Designing an antibody Fv against microsporidian ribosomal protein L31e

Target sequence, from ribosomal protein L31e of Microsporidia: MTIIKDYKPLELTLNIRKLTKNDSWRWKTRQAMKRIKKFVLKYYKTEADVVISPELNKEMFKHGMKNPPSKVRVRIEPTVSAKDANRRVFRLSHVVVGSFKGLATEAVVE

Starting antibody Fv: VH: EVKLHQSGAELVNPGASVKISCKAPGYLSTHPEMEWVKQRPGHGLEWIGEIDLKDGDTNYNEKFKDKATFTADTSSNTAYMQLSSLTSDDSAVYYCAKSFYSYWGQGTTVTVSS VL: DIELTQSPSSMYASLGERVTITCKASQDDLSYFNWFQQKPGKSPKTLIYHDEYLADGVPSRFSGSGSGQDYSLIISSLEFEDMGIYYCLQEGMDIYTFGGGTKLELK

Antibody residues are marked HC (heavy chain) or LC (light chain), and unmarked residues belong to the target. Numbering is sequential along each chain. All structures were computed rather than measured, so every effect on binding is a prediction.

The site combined exposed hydrophobic side chains (W27, F61 and M65) with basic ones (R26, R30, K34, K58 and K66). In the starting model, HC F100, LC Y32 and LC H50 gathered around the helical residue F61, the LC CDR3 backbone hydrogen-bonded to R30, and antibody aspartates paired with the other basic residues.

The first variant combined HC H31Y + HC Y101W + LC M93R. HC H31 had only brushed the stretch from F61 to G64, HC Y101 had no lasting contact, and LC M93 lay against W27. Predicted affinity rose, and this became the working design. HC Y31 packed against F61 and G64, while LC R93 stayed on W27 and added a backbone hydrogen bond to it. Closer packing may have helped, but no single change could be credited.

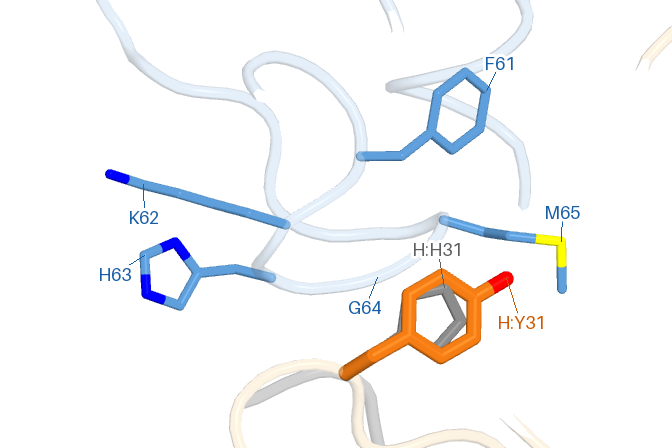
HC H31Y beside F61 to M65, with the old side chain gray, the new one orange and target residues blue. Throughout, dashed lines are the polar contacts of just the one model drawn; the discussion ignores those that don't recur across predictions.

LC Y32L replaced a tyrosine that rested on R30 and F61. The calculation favored the change, and it was kept. Leucine retained both contacts and also reached M65, although R30 lost a salt bridge to LC E91 and a hydrogen bond to LC Y96. The smaller, nonpolar side chain probably fitted better against F61 and M65.

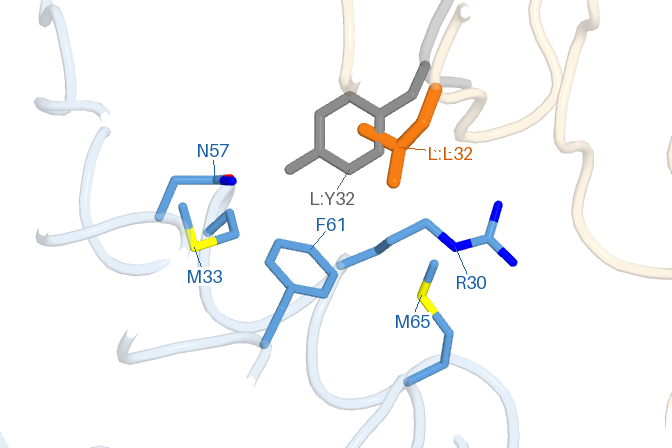
LC Y32L with R30, F61 and M65.

In HC T30G + HC Y31N, the threonine had contacted H63, while the tyrosine had covered F61 and G64 and shared a backbone hydrogen bond with K62. Predicted binding was weaker. Both new residues only grazed the target, and HC P32 came away from H63, suggesting that this loop needed more bulk.

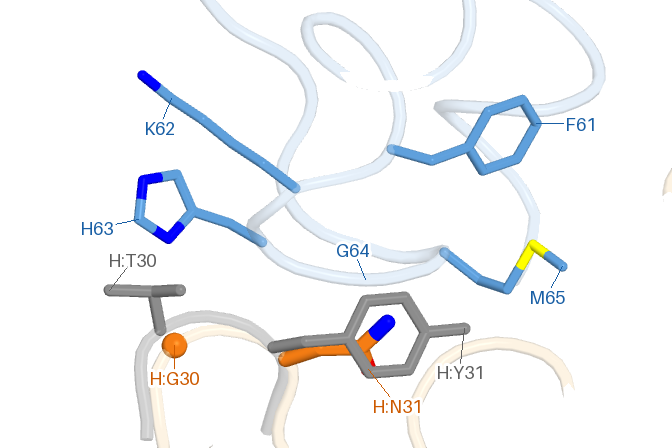
HC T30G + HC Y31N near F61 to M65.

LC L32Y + LC G92A altered the leucine against R30, F61 and M65 and a glycine whose backbone bonded to R30. The pair was strongly disfavored by the calculation, and no reliable binding arrangement emerged. Tyrosine had been accommodated earlier, so the added methyl group at LC 92 may have crowded or distorted the loop.

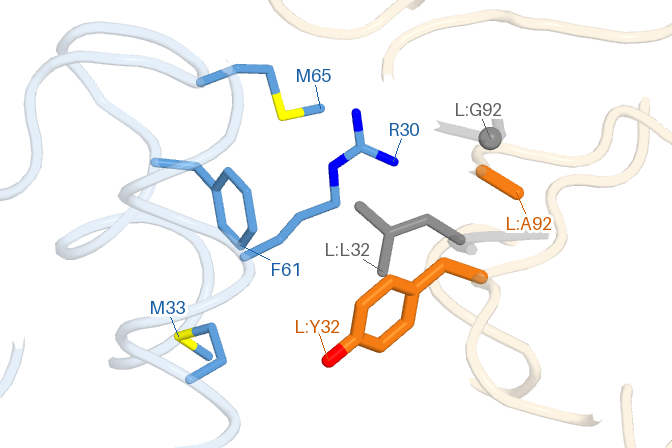
LC L32Y + LC G92A overlaid on the earlier pose, with R30, F61 and M65.

Next came LC D56N + LC Y96T. The aspartate had formed a salt bridge with K58, and the tyrosine had lightly touched R30 and M65. Predicted affinity fell sharply. The antibody could not be placed with confidence, so the lost charge and the lost ring both remained possible causes.

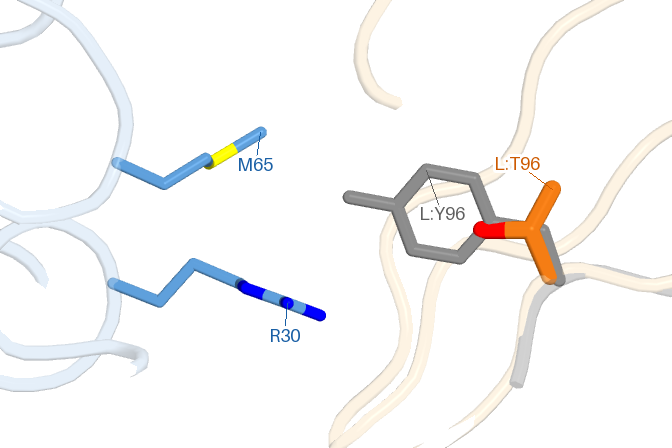
LC Y96T overlaid on the earlier pose, with R30 and M65.

LC D94N removed a charge at the fringe of W27. The change was predicted to be neutral and was not adopted. Asparagine made the same glancing contact, and although LC L32 eased off M65, the charge itself appeared to matter little.

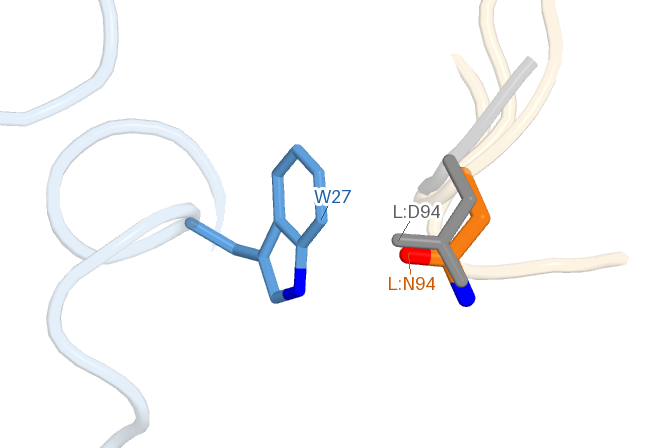
LC D94N beside W27.

LC D56S + LC Y96Q again replaced the partner of K58 and the tyrosine near R30 and M65. This was predicted to weaken binding greatly, and it gave no dependable complex. The salt bridge, or support from the aromatic ring, may have been important, but the paired changes could not separate the two.

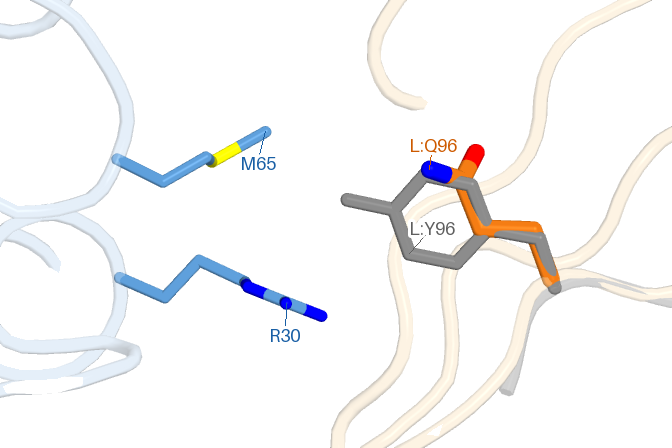
LC Y96Q overlaid on the earlier pose, with R30 and M65.

HC Y31N + LC L32Y + LC Y96F changed the tyrosine on F61 and G64, the leucine on R30, F61 and M65, and the tyrosine skirting R30 and M65. Predicted affinity fell. HC N31 kept the backbone bond to K62 but lost its packing, LC Y32 missed M65, and LC F96 only brushed R30. Poorer coverage of the hydrophobic patch was a likely reason.

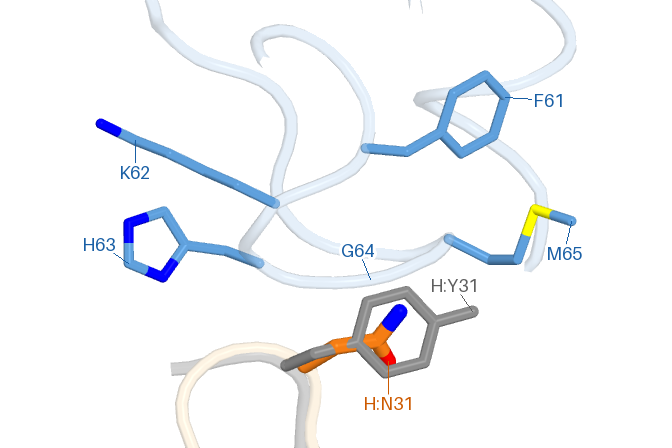
HC Y31N near F61 to M65.

HC F100E put an acid in place of a ring lying against K58 and F61. It was predicted to be deleterious. Glutamate still met F61 but lost the K58 contact without forming a salt bridge. The position seemed to suit a nonpolar surface, which can pack along the hydrocarbon part of a lysine.

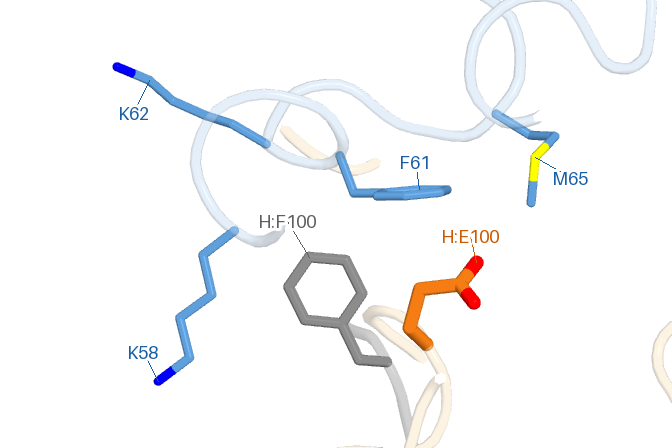
HC F100E with K58, F61, K62 and M65.

LC S31E changed a serine in marginal contact with R30. Predicted binding was much weaker. Glutamate found no stable partner on the target, and neighboring LC L30 lost its contact with W27. These small shifts did not readily explain so large an effect.

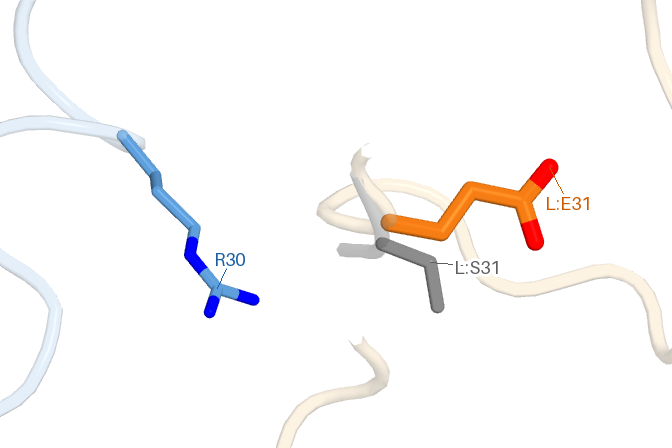
LC S31E beside R30.

HC S99G removed a side chain that had no persistent contact with the target. Predicted affinity was essentially unchanged, and serine was retained. Glycine likewise stayed out of the interface.

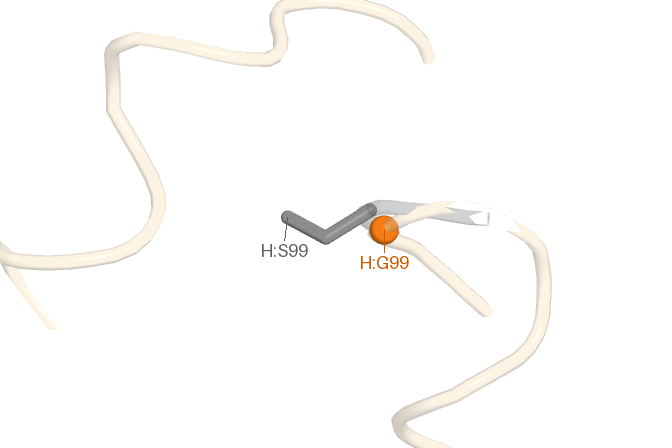
HC S99G, with no target residue close enough to show.

HC T30I + HC N59L + LC L30I involved a threonine on H63, an asparagine just reaching R26, and a leucine against W27, R30 and Q31. The calculation strongly disfavored this variant, leaving its placement uncertain. Isoleucine branches close to the backbone and might have fitted poorly at LC 30, though either HC change could also have been responsible.

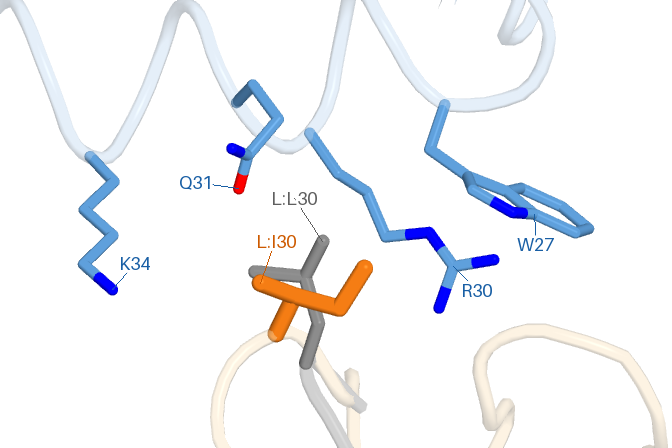
LC L30I with W27, R30, Q31 and K34.

HC N59Q + LC E91M lengthened the asparagine near R26 and replaced a glutamate whose backbone bonded to R30. Together they were predicted to strengthen binding, and both entered the working design. HC Q59 now packed against R26, LC M91 preserved the backbone bond, and LC Y49 gained contact with K58. The reach of glutamine and the nonpolar character of methionine were both plausible contributors.

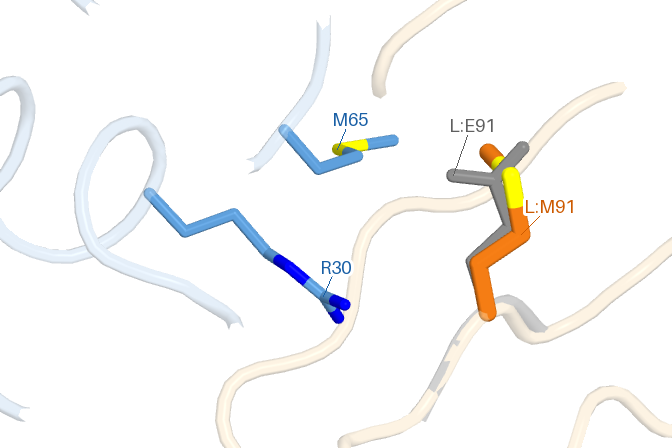
LC E91M with R30 and M65.

In HC E33Y + LC L32W, the glutamate had lain against G64 and M65 and hydrogen-bonded to the M65 backbone, while the leucine had touched R30, F61 and M65. Predicted affinity fell steeply, and no trustworthy complex was obtained. The large rings may have overfilled the space around M65.

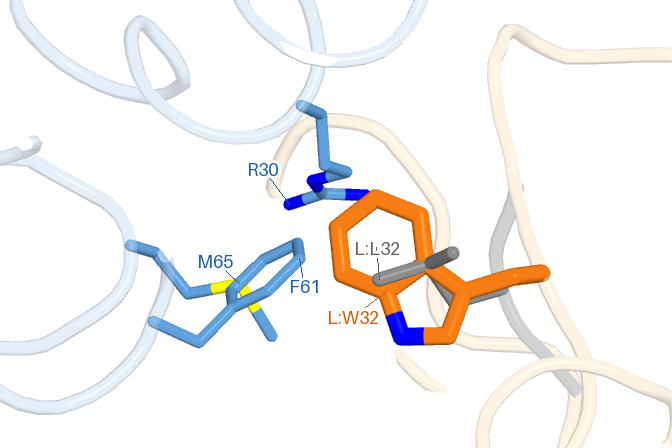
LC L32W overlaid on the earlier pose, with R30, F61 and M65.

HC Q59N + LC M91Q + LC R93M altered the partners of R26, R30 and W27, respectively. The combination was predicted to be highly deleterious. Both LC positions kept their contacts, but HC N59 scarcely reached R26, and packing was lost between HC E33 and M65 and between LC Y49 and K58. Several modest losses may have added up.

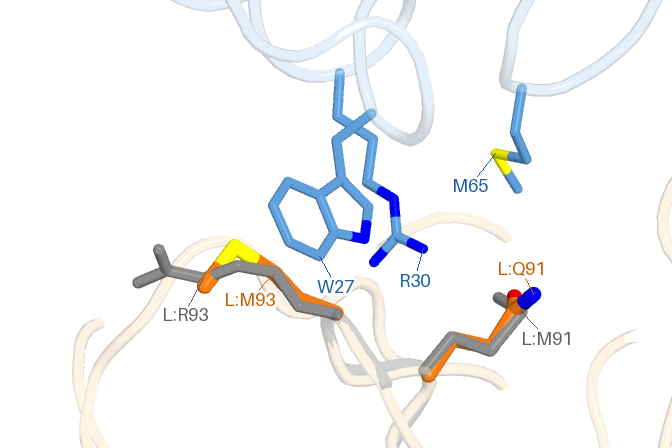
LC M91Q + LC R93M with W27, R30 and M65.

LC L30F + LC L32I replaced the leucine on W27, R30 and Q31 and the one on R30, F61 and M65. Predicted binding was far weaker, with no well-defined docking position. Both replacements were hydrophobic, so shape probably mattered at one or both sites.

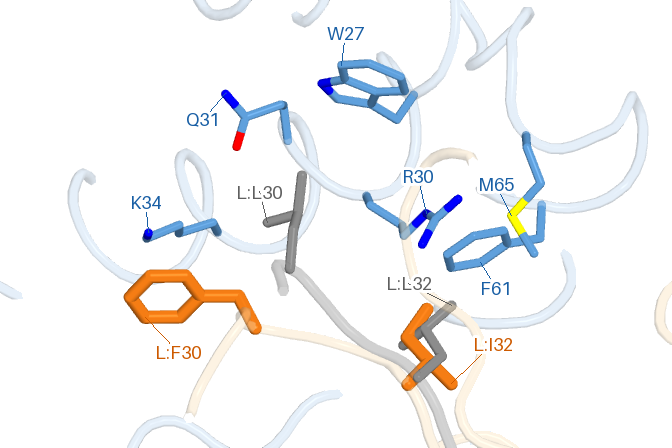
LC L30F + LC L32I overlaid on the earlier pose, with W27, R30, Q31, F61 and M65.

HC Y31I + HC D52E + HC Q59Y changed the tyrosine on G64, an aspartate paired with K66 and the glutamine on R26. The calculation heavily disfavored the set. HC I31 met K62, HC E52 kept the salt bridge, and HC Y59 packed against R26 and hydrogen-bonded to K66. Elsewhere, R26 switched from HC D57 to HC E50, and HC F100 left K58 for G64 and M65. This rearrangement may have been costly, though the contacts alone did not explain the result.

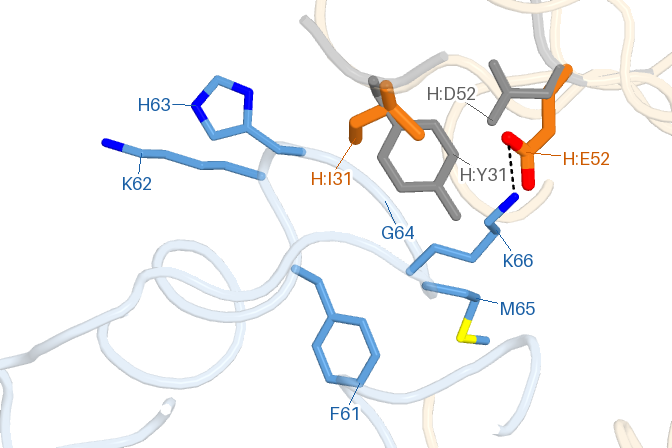
HC Y31I + HC D52E near F61 to K66.

The best design overall carried HC H31Y + HC N59Q + HC Y101W + LC Y32L + LC E91M + LC M93R. Its predicted binding was far stronger than at the start, and its interface was modeled with confidence.

Final antibody Fv: VH: EVKLHQSGAELVNPGASVKISCKAPGYLSTYPEMEWVKQRPGHGLEWIGEIDLKDGDTQYNEKFKDKATFTADTSSNTAYMQLSSLTSDDSAVYYCAKSFWSYWGQGTTVTVSS VL: DIELTQSPSSMYASLGERVTITCKASQDDLSLFNWFQQKPGKSPKTLIYHDEYLADGVPSRFSGSGSGQDYSLIISSLEFEDMGIYYCLQMGRDIYTFGGGTKLELK

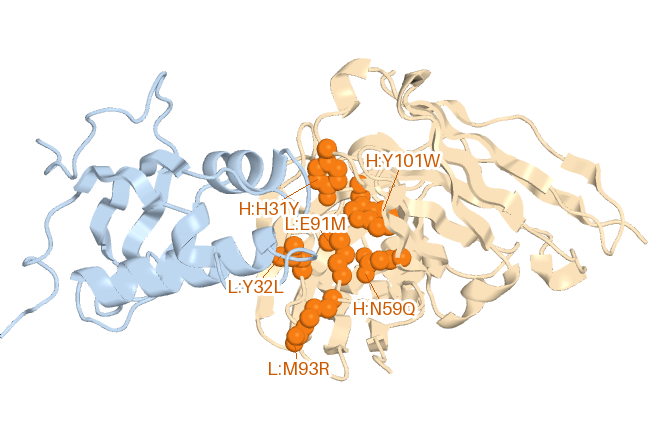
The final complex, with the target pale blue, the antibody pale orange and the changed side chains as orange spheres.

The predictions favored a binder that covered the hydrophobic patch with closely fitting side chains. Single changes supported leucine over tyrosine at LC 32, against R30, F61 and M65, and phenylalanine over glutamate at HC 100, against K58 and F61. Combined changes pointed less directly to tyrosine at HC 31, glutamine at HC 59, leucine at LC 30, methionine at LC 91 and arginine at LC 93.

Around this core, the favored models kept acids at HC 52, 55 and 57 facing K66 and R26, and at LC 56 facing K58. Hydrogen bonds ran from the LC M91 and LC G92 backbone to R30, from LC H50 to N57, and from HC E33 and LC Y53 to the target backbone. The predictions argued against adding acids at LC 31 or HC 100, despite the basic surface. They also disfavored combinations that shrank HC Y31, reshaped the leucines at LC 30 and 32, enlarged LC G92, or replaced LC D56 and LC Y96 together.